# A nanobody against a Veillonella GIY-YIG nuclease family protein

Target, a GIY-YIG nuclease family protein from Veillonella: MHYIYLVRCSDDSLYCGWTTDLKRRIDAHNGHIPGGAKYTRGRRPVTLVYAESFHQKQEAQRREYAIKRMTKTKKLRLIKGAK

Starting nanobody: QVQLQESGGGLVQAGGSLRLSCAASGSSISDYSMGWYRQAPGKEREFVAGIASGVGGKYADSVKGRFTISRDNAKNTVYLQMNSLKPEDTAVYYCAVNTRPGRIYLGDNPEAYDYWGQGTQVTVSS

Predicted starting complex, target first:
Amino acid sequence: MHYIYLVRCSDDSLYCGWTTDLKRRIDAHNGHIPGGAKYTRGRRPVTLVYAESFHQKQEAQRREYAIKRMTKTKKLRLIKGAK
Amino acid sequence: QVQLQESGGGLVQAGGSLRLSCAASGSSISDYSMGWYRQAPGKEREFVAGIASGVGGKYADSVKGRFTISRDNAKNTVYLQMNSLKPEDTAVYYCAVNTRPGRIYLGDNPEAYDYWGQGTQVTVSS
């Protein structure tokens, strides 16, 4: 499975990424294992607040691109279950 | 499209245990986010536990360590095992589902859930 996800950072900003292993990726962002990101390193802890799963990588990449272009308001509506 | 039926509620002494079941029909629940909520008289409905594909269970602080959510995909059923029950756990318990495929909701917002069951009463006596 391929996941896109949103994490909430310590400064209340949102970060979007993709992964094949949600738990491992969040642990990396929080510095528990190697492999985090520069953006989240200065904004720990981060909390997983939303994800979508896809069977194919290309679908996840297309969706990640779409989510990254959203405003924060739109991302918050997505997290709350708005369509 | 999806129908949910809770069962397993009843009257139990403080310190006791109950297992609630939420049987789903109309669609497979294996890829859905599901949750348990409860509502005591005169209070707002509150989150108890949630489960989603690819992640472990999430729990309200008030039940963490005492309650366990699980899913049996073969029976299309979600369970809530409730141990060490307290009078404060007395409420109607509702099962809920988000039917948007591939969506994983890890918040406790009831607006994320599309369908709700009718509820099952749990009463814990002292």

The site lay along the target strand around L48 to S53 and extended to its C-terminal residues. Initially, binder CDR3 residues G102 and I104 made backbone hydrogen bonds with target S53 and A51, while binder V55, in CDR2, rested against target L22. Numbering is sequential along each chain, rather than by an antibody scheme.

All structures and binding effects here are model predictions, and experiments might show something different.

## CDR3 along the target strand

The first candidate, G102N with R103Y, was predicted to be advantageous. Binder N102 kept glycine's backbone bond to target S53 and added packing against S53 and F54. Binder R103 had formed a salt bridge with target E52 and a hydrogen bond to Y50, but also sat near the like charge of R63. Tyrosine gave up these polar interactions, still packed on Y50, and hydrogen-bonded to the target L78 backbone. Binder L106 also gained contact with target V49 and Y50. Broader packing may have outweighed the lost salt bridge, and both replacements were carried forward.

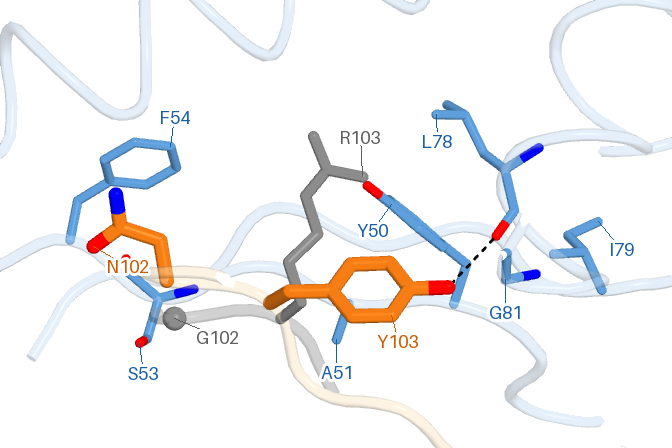
R103Y and G102N near target Y50, S53, F54 and L78, with old side chains gray, new ones orange and target residues blue. Each close-up shows one of several predicted models, with close polar atoms joined by dashes; the discussion ignores those that don't recur across predictions.

Combining N102Q, Y103F, Y105V and D114S was predicted to be severely damaging. No reliable pose emerged, so only the earlier contacts offer clues. Phenylalanine lacked the hydroxyl that could bond to target L78, valine offered less surface to target K80 and G81, and serine could not maintain binder D114's salt bridge with target K83. Glutamine also lengthened the side chain beside target S53.

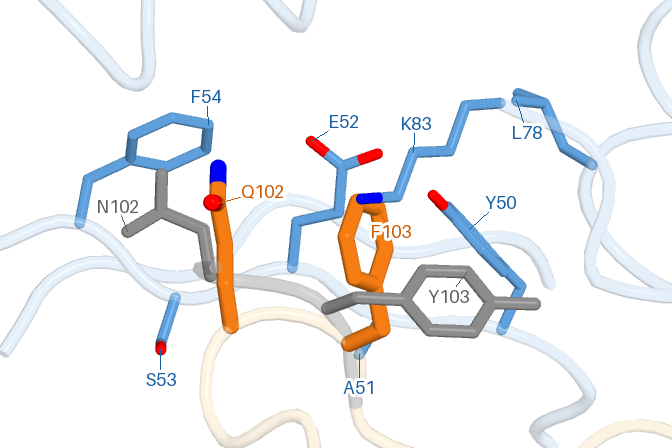
Y103F and N102Q with target Y50, S53, F54 and L78.

A candidate carrying S53G, G54D, Y103L and I104E was far inferior by the score. Its placement was uncertain. Binder S53 and G54, in CDR2, had only grazed the target, whereas I104 had packed against target Y3 and A51. Putting a carboxylate on that largely nonpolar patch was plausibly costly, and leucine at 103 could not preserve the hydrogen bond to target L78.

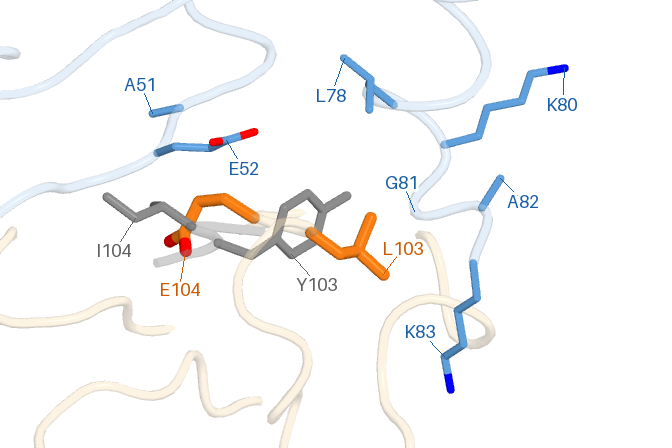
I104E and Y103L, with the variant laid onto the earlier design's pose, near target A51, E52 and L78.

The pair I104Y and L106Y was also predicted to be very damaging. Binder I104 had lain against target Y3 and A51, and L106 against L48, V49 and Y50. Two larger rings may have been hard to accommodate in this arrangement, although without a dependable pose no clash could be identified.

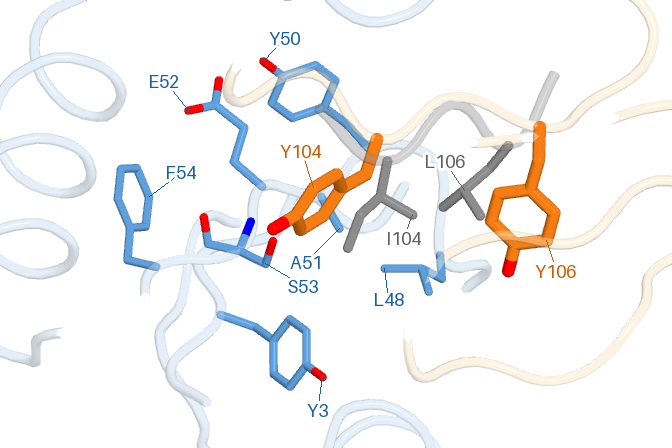
I104Y and L106Y, with the variant overlaid on the earlier design's pose, beside target Y3, L48, Y50 and A51.

## CDR2 and the neighboring CDR3 contacts

With S53R and I104Y, the candidate was much inferior to the best design so far by the score. Arginine brought length and charge to a binder position that had just brushed target Y3, while tyrosine enlarged another residue touching Y3. Crowding there was possible, but the model could not settle on a complex.

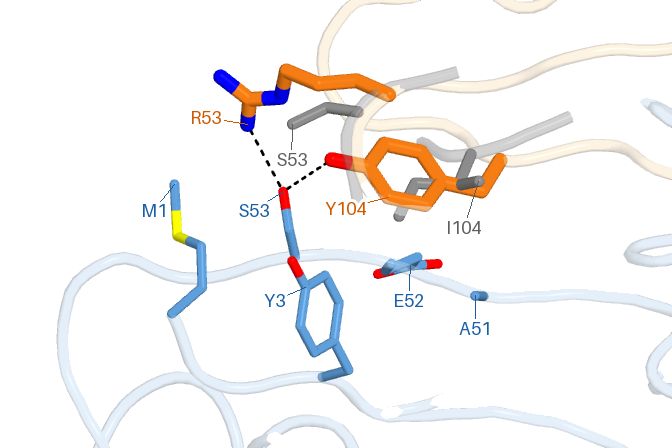
I104Y and S53R near target M1, Y3 and A51.

Pairing S53R with L106Y was predicted to be damaging, though less severely. Again the binding mode was unresolved. This candidate retained binder I104 but altered the leucine lying across target L48 to Y50. Its milder loss suggested that, alongside S53R, tyrosine was less disruptive at 106 than at 104.

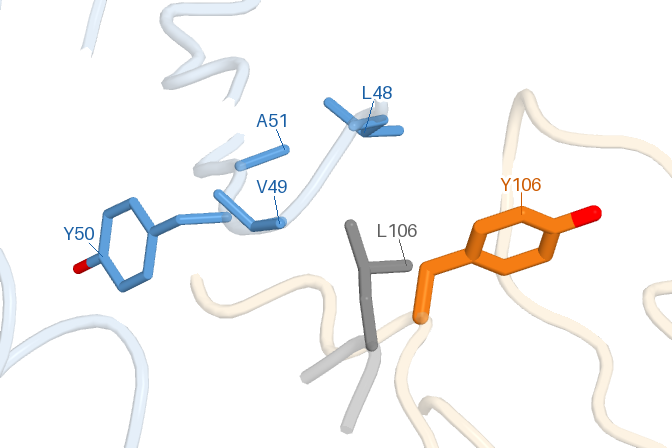
L106Y beside target L48, V49, Y50 and A51.

S53L together with N102S proved far inferior by the score. Binder N102 had packed on target S53 and F54; serine could in principle keep the backbone bond but would cover less surface. Leucine added hydrophobic bulk at the marginal contact with target Y3. With no trustworthy pose, the two effects could not be separated.

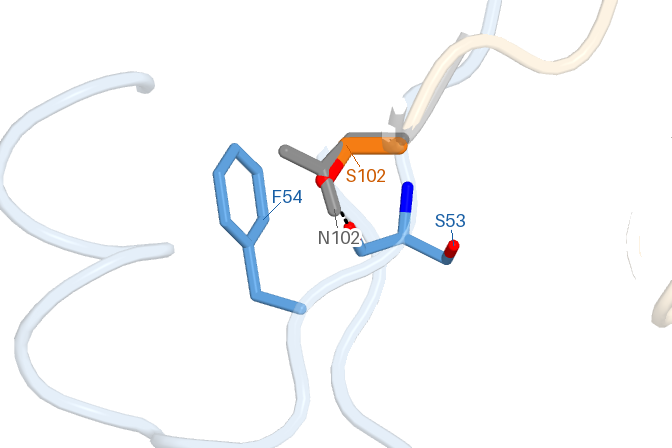
N102S next to target S53 and F54.

## CDR3 toward the target's C-terminus

The replacements R100S, N102S, I104L and G107A were together predicted to be strongly damaging. Binder R100 had hydrogen-bonded to the target G81 backbone and packed on K83, a reach that serine lacked. The other changes shortened residue 102, moved the branch point at 104 and restricted the backbone at 107, which had made no consistent contact. The complex was too uncertain to single out a cause.

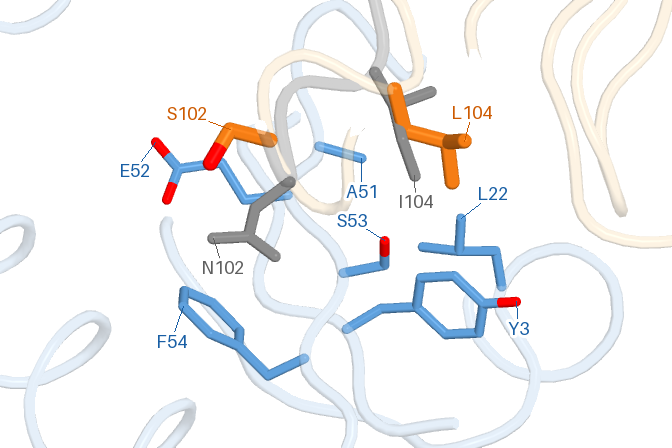
N102S and I104L near target Y3, A51, S53 and F54.

The candidate with R100K and Y105A was inferior by the score. Lysine preserved the charge but not the hydrogen-bonding geometry that arginine had offered target G81. Alanine removed the ring that had packed on target K80 and G81. Both could have loosened the hold on the target's tail, though no convincing pose was available to confirm this.

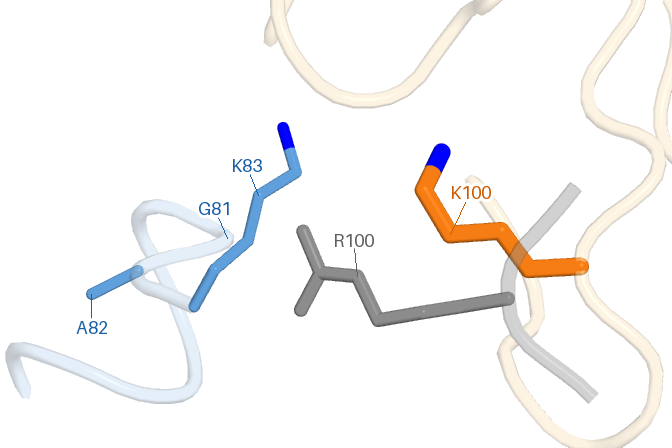
R100K beside target G81, A82 and K83.

For Y103N with Y105R, the predicted effect was heavily damaging. Both binder rings were lost, one from target Y50 and L78, the other from K80 and G81. The arginine might also have been repelled by this lysine-rich end of the target, but the candidate could not be placed reliably.

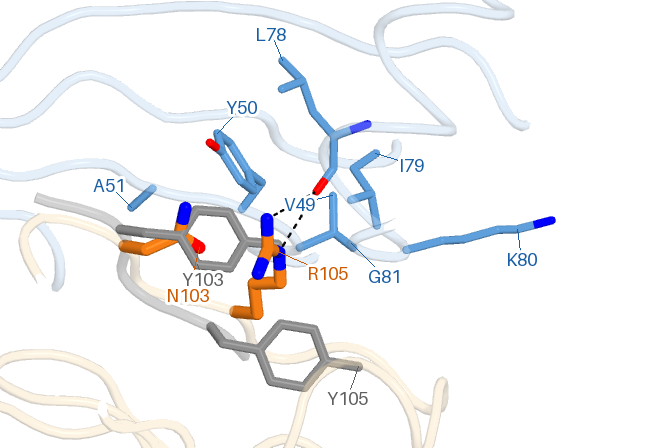
Y105R and Y103N with target Y50, L78, K80 and G81.

Y103T combined with N109Y was predicted to be highly advantageous, and it became the best design so far. Binder T103 still packed on target Y50 but lost the hydrogen bond to L78. Binder N109 had bonded to the target K80 backbone; tyrosine instead packed against L76, I79 and K80, whose aliphatic surfaces suit an aromatic ring.

The pose shifted as well. Binder V55 gained packing on target L22, and binder K58 bonded to the target L48 backbone, although close to the like charge of R8. Binder R100 and Y105 lost their interactions with target G81, and N102 left target F54. The new aromatic packing was an attractive explanation, but the paired replacements and the movement prevented assigning it sole credit.

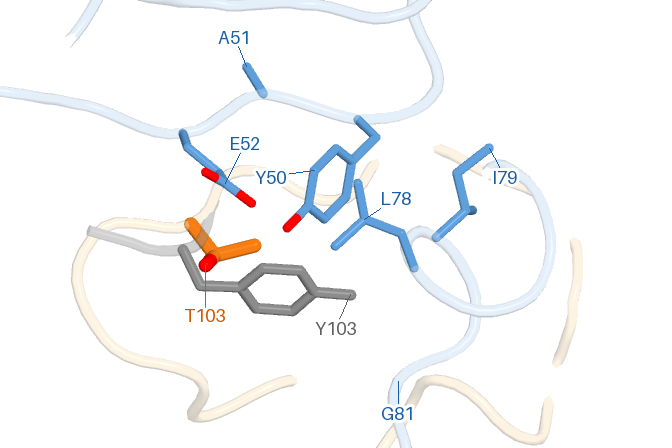
Y103T near target Y50, E52 and L78.

## The target's L48–A51 segment and its flanks

The next candidate, K58Q, T103K, I104L and Y105T, was superior by the score, and all four replacements were kept. Binder Q58 preserved the bond to the target L48 backbone without placing a positive charge near R8. K103 traded packing on target Y50 for packing on the acidic E52, though no salt bridge was evident. L104 kept its backbone bond and packing with target A51, exchanging Y3 for L48 and Y50. T105 still touched target I79 and added a hydrogen bond to its backbone.

Elsewhere, binder N102 gained another hydrogen bond to target S53, and Y109 reached target V49. Binder L106 lost packing on target L48, G107 lost its backbone bond to V49, and D108 lost a salt bridge with R8. Relieved repulsion and better-placed hydrogen bonds may have outweighed those losses.

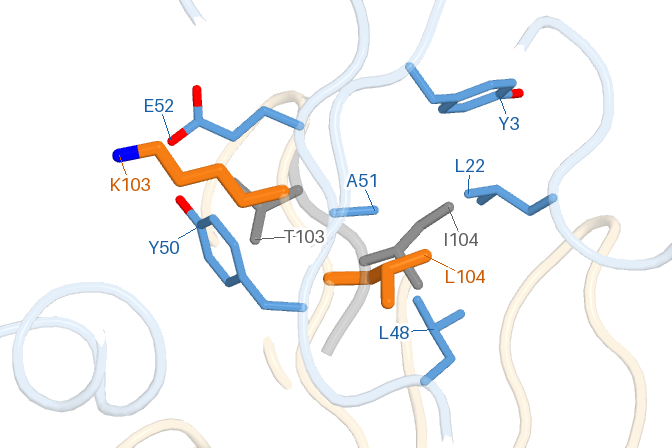
I104L and T103K with target Y3, L48, Y50, A51 and E52.

On this new background, S53R with L106Y was predicted to be very damaging. Binder Y106 kept leucine's backbone bond to target V49 and added packing on L48 and V49. Binder R53 only skimmed target M1, where serine had made no steady contact, and binder L104 lost target Y50. These modest changes did not explain so large a decline.

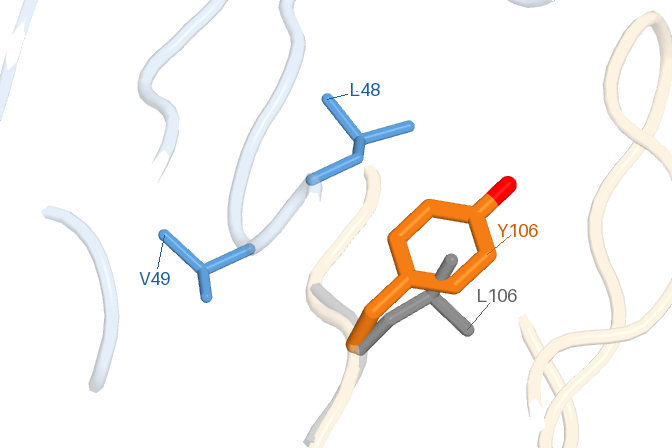
L106Y beside target L48 and V49.

L106Y with the reversion Y109N came out far inferior by the score. Binder Y109 had packed on target V49, I79 and K80 and hydrogen-bonded to R8, and asparagine was probably too small to span them. The lack of a credible pose was consistent with an anchoring role for that ring, although residue 106 had changed too.

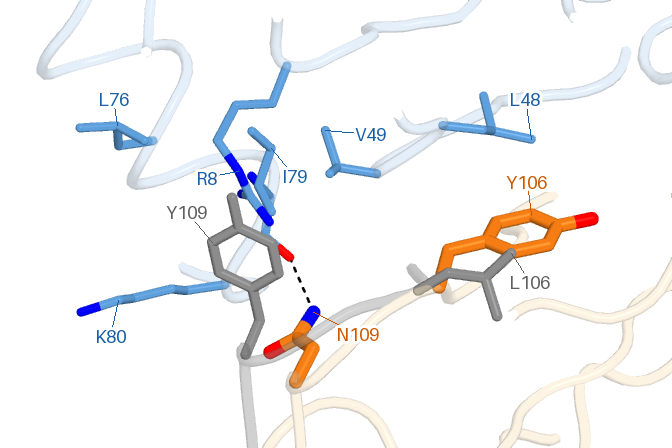
Y109N and L106Y near target R8, V49, I79 and K80.

L104Y with L106Y was predicted to be tolerated, leaving the score about level, and was not adopted. Both backbone bonds, to target A51 and V49, survived. Binder Y104 left target L48 and Y50, stayed on A51, and packed against and hydrogen-bonded to S53, while Y106 spread across L48 to A51. In CDR2, binder S53 gained a hydrogen bond to target Y3 and V55 touched K23, but Q58 lost its bond to L48. Contacts seemed to be redistributed without net benefit. The same two tyrosines had fared badly earlier, so their effect evidently depended on the surrounding sequence and perhaps the pose.

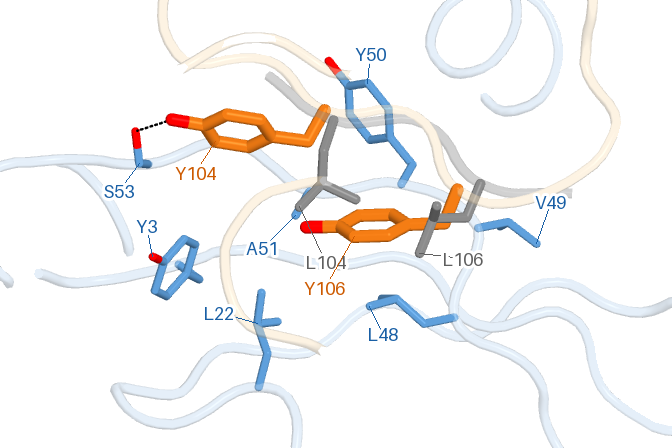
L104Y and L106Y along target L48, V49, Y50, A51 and S53.

A candidate with V55W, K103I, Y109E and A112D was predicted to be severely damaging and gave no dependable complex. Tryptophan greatly enlarged the binder residue resting on target L22 and L48, and isoleucine removed the positive charge beside E52. Glutamate replaced the ring on target V49, I79 and K80, while aspartate altered an alanine that had packed and backbone-bonded with K80. Acids might seem suited to target R8 and K80, but charge pairing may have been a poor substitute for close packing.

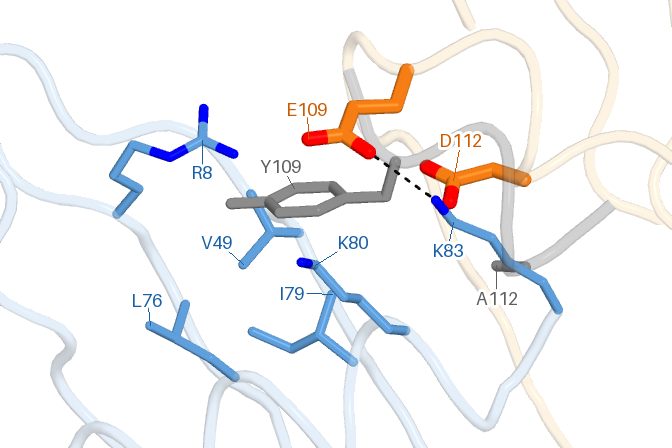
Y109E and A112D near target R8, V49, I79 and K80.

## What the target wants from a binder

The overall best design carried K58Q, G102N, R103K, I104L, Y105T and N109Y. It was far superior to the starting nanobody by the score, and its interface was predicted with confidence.

Final nanobody: QVQLQESGGGLVQAGGSLRLSCAASGSSISDYSMGWYRQAPGKEREFVAGIASGVGGQYADSVKGRFTISRDNAKNTVYLQMNSLKPEDTAVYYCAVNTRPNKLTLGDYPEAYDYWGQGTQVTVSS

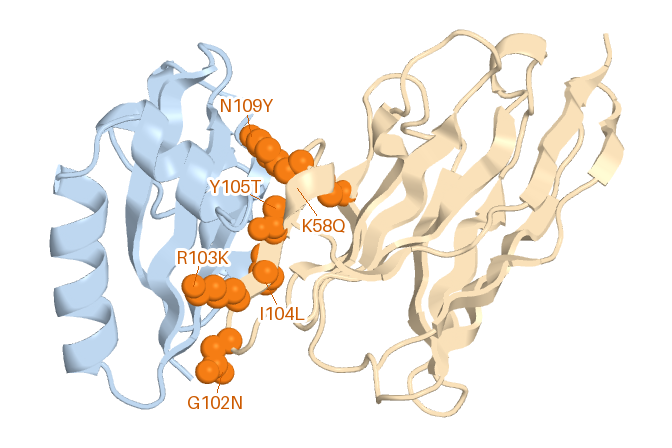
The final complex, with the target pale blue, the binder pale orange and side chains that differ from the start shown as orange spheres.

The predictions favored a CDR3 running along the target strand, with backbone bonds from binder 102, 104 and 106 to target S53, A51 and V49. The preferred side chains were asparagine at 102 to hydrogen-bond with target S53, leucine at 104 to cover L48, Y50 and A51, and leucine at 106. Position 103 accepted varied chemistry, ending as lysine against target E52.

Toward the target's C-terminus, the models favored tyrosine at binder 109, packing on V49, I79 and K80 and bonding to R8. Threonine at 105 bonded to the target I79 backbone, binder E111 and A112 lay against K80, and R100 touched G81. In CDR2, the favored arrangement was a compact valine at 55 on target L22 and L48, with a neutral hydrogen-bonding residue at 58.

The predictions argued against larger side chains at binder 53, acids at 104, 109 or 112, and removal of the ring at 109. Tyrosines at 104 and 106 together were at best neutral. Since every candidate combined replacements, these preferences were inferred from combinations, and none was established for a single residue alone.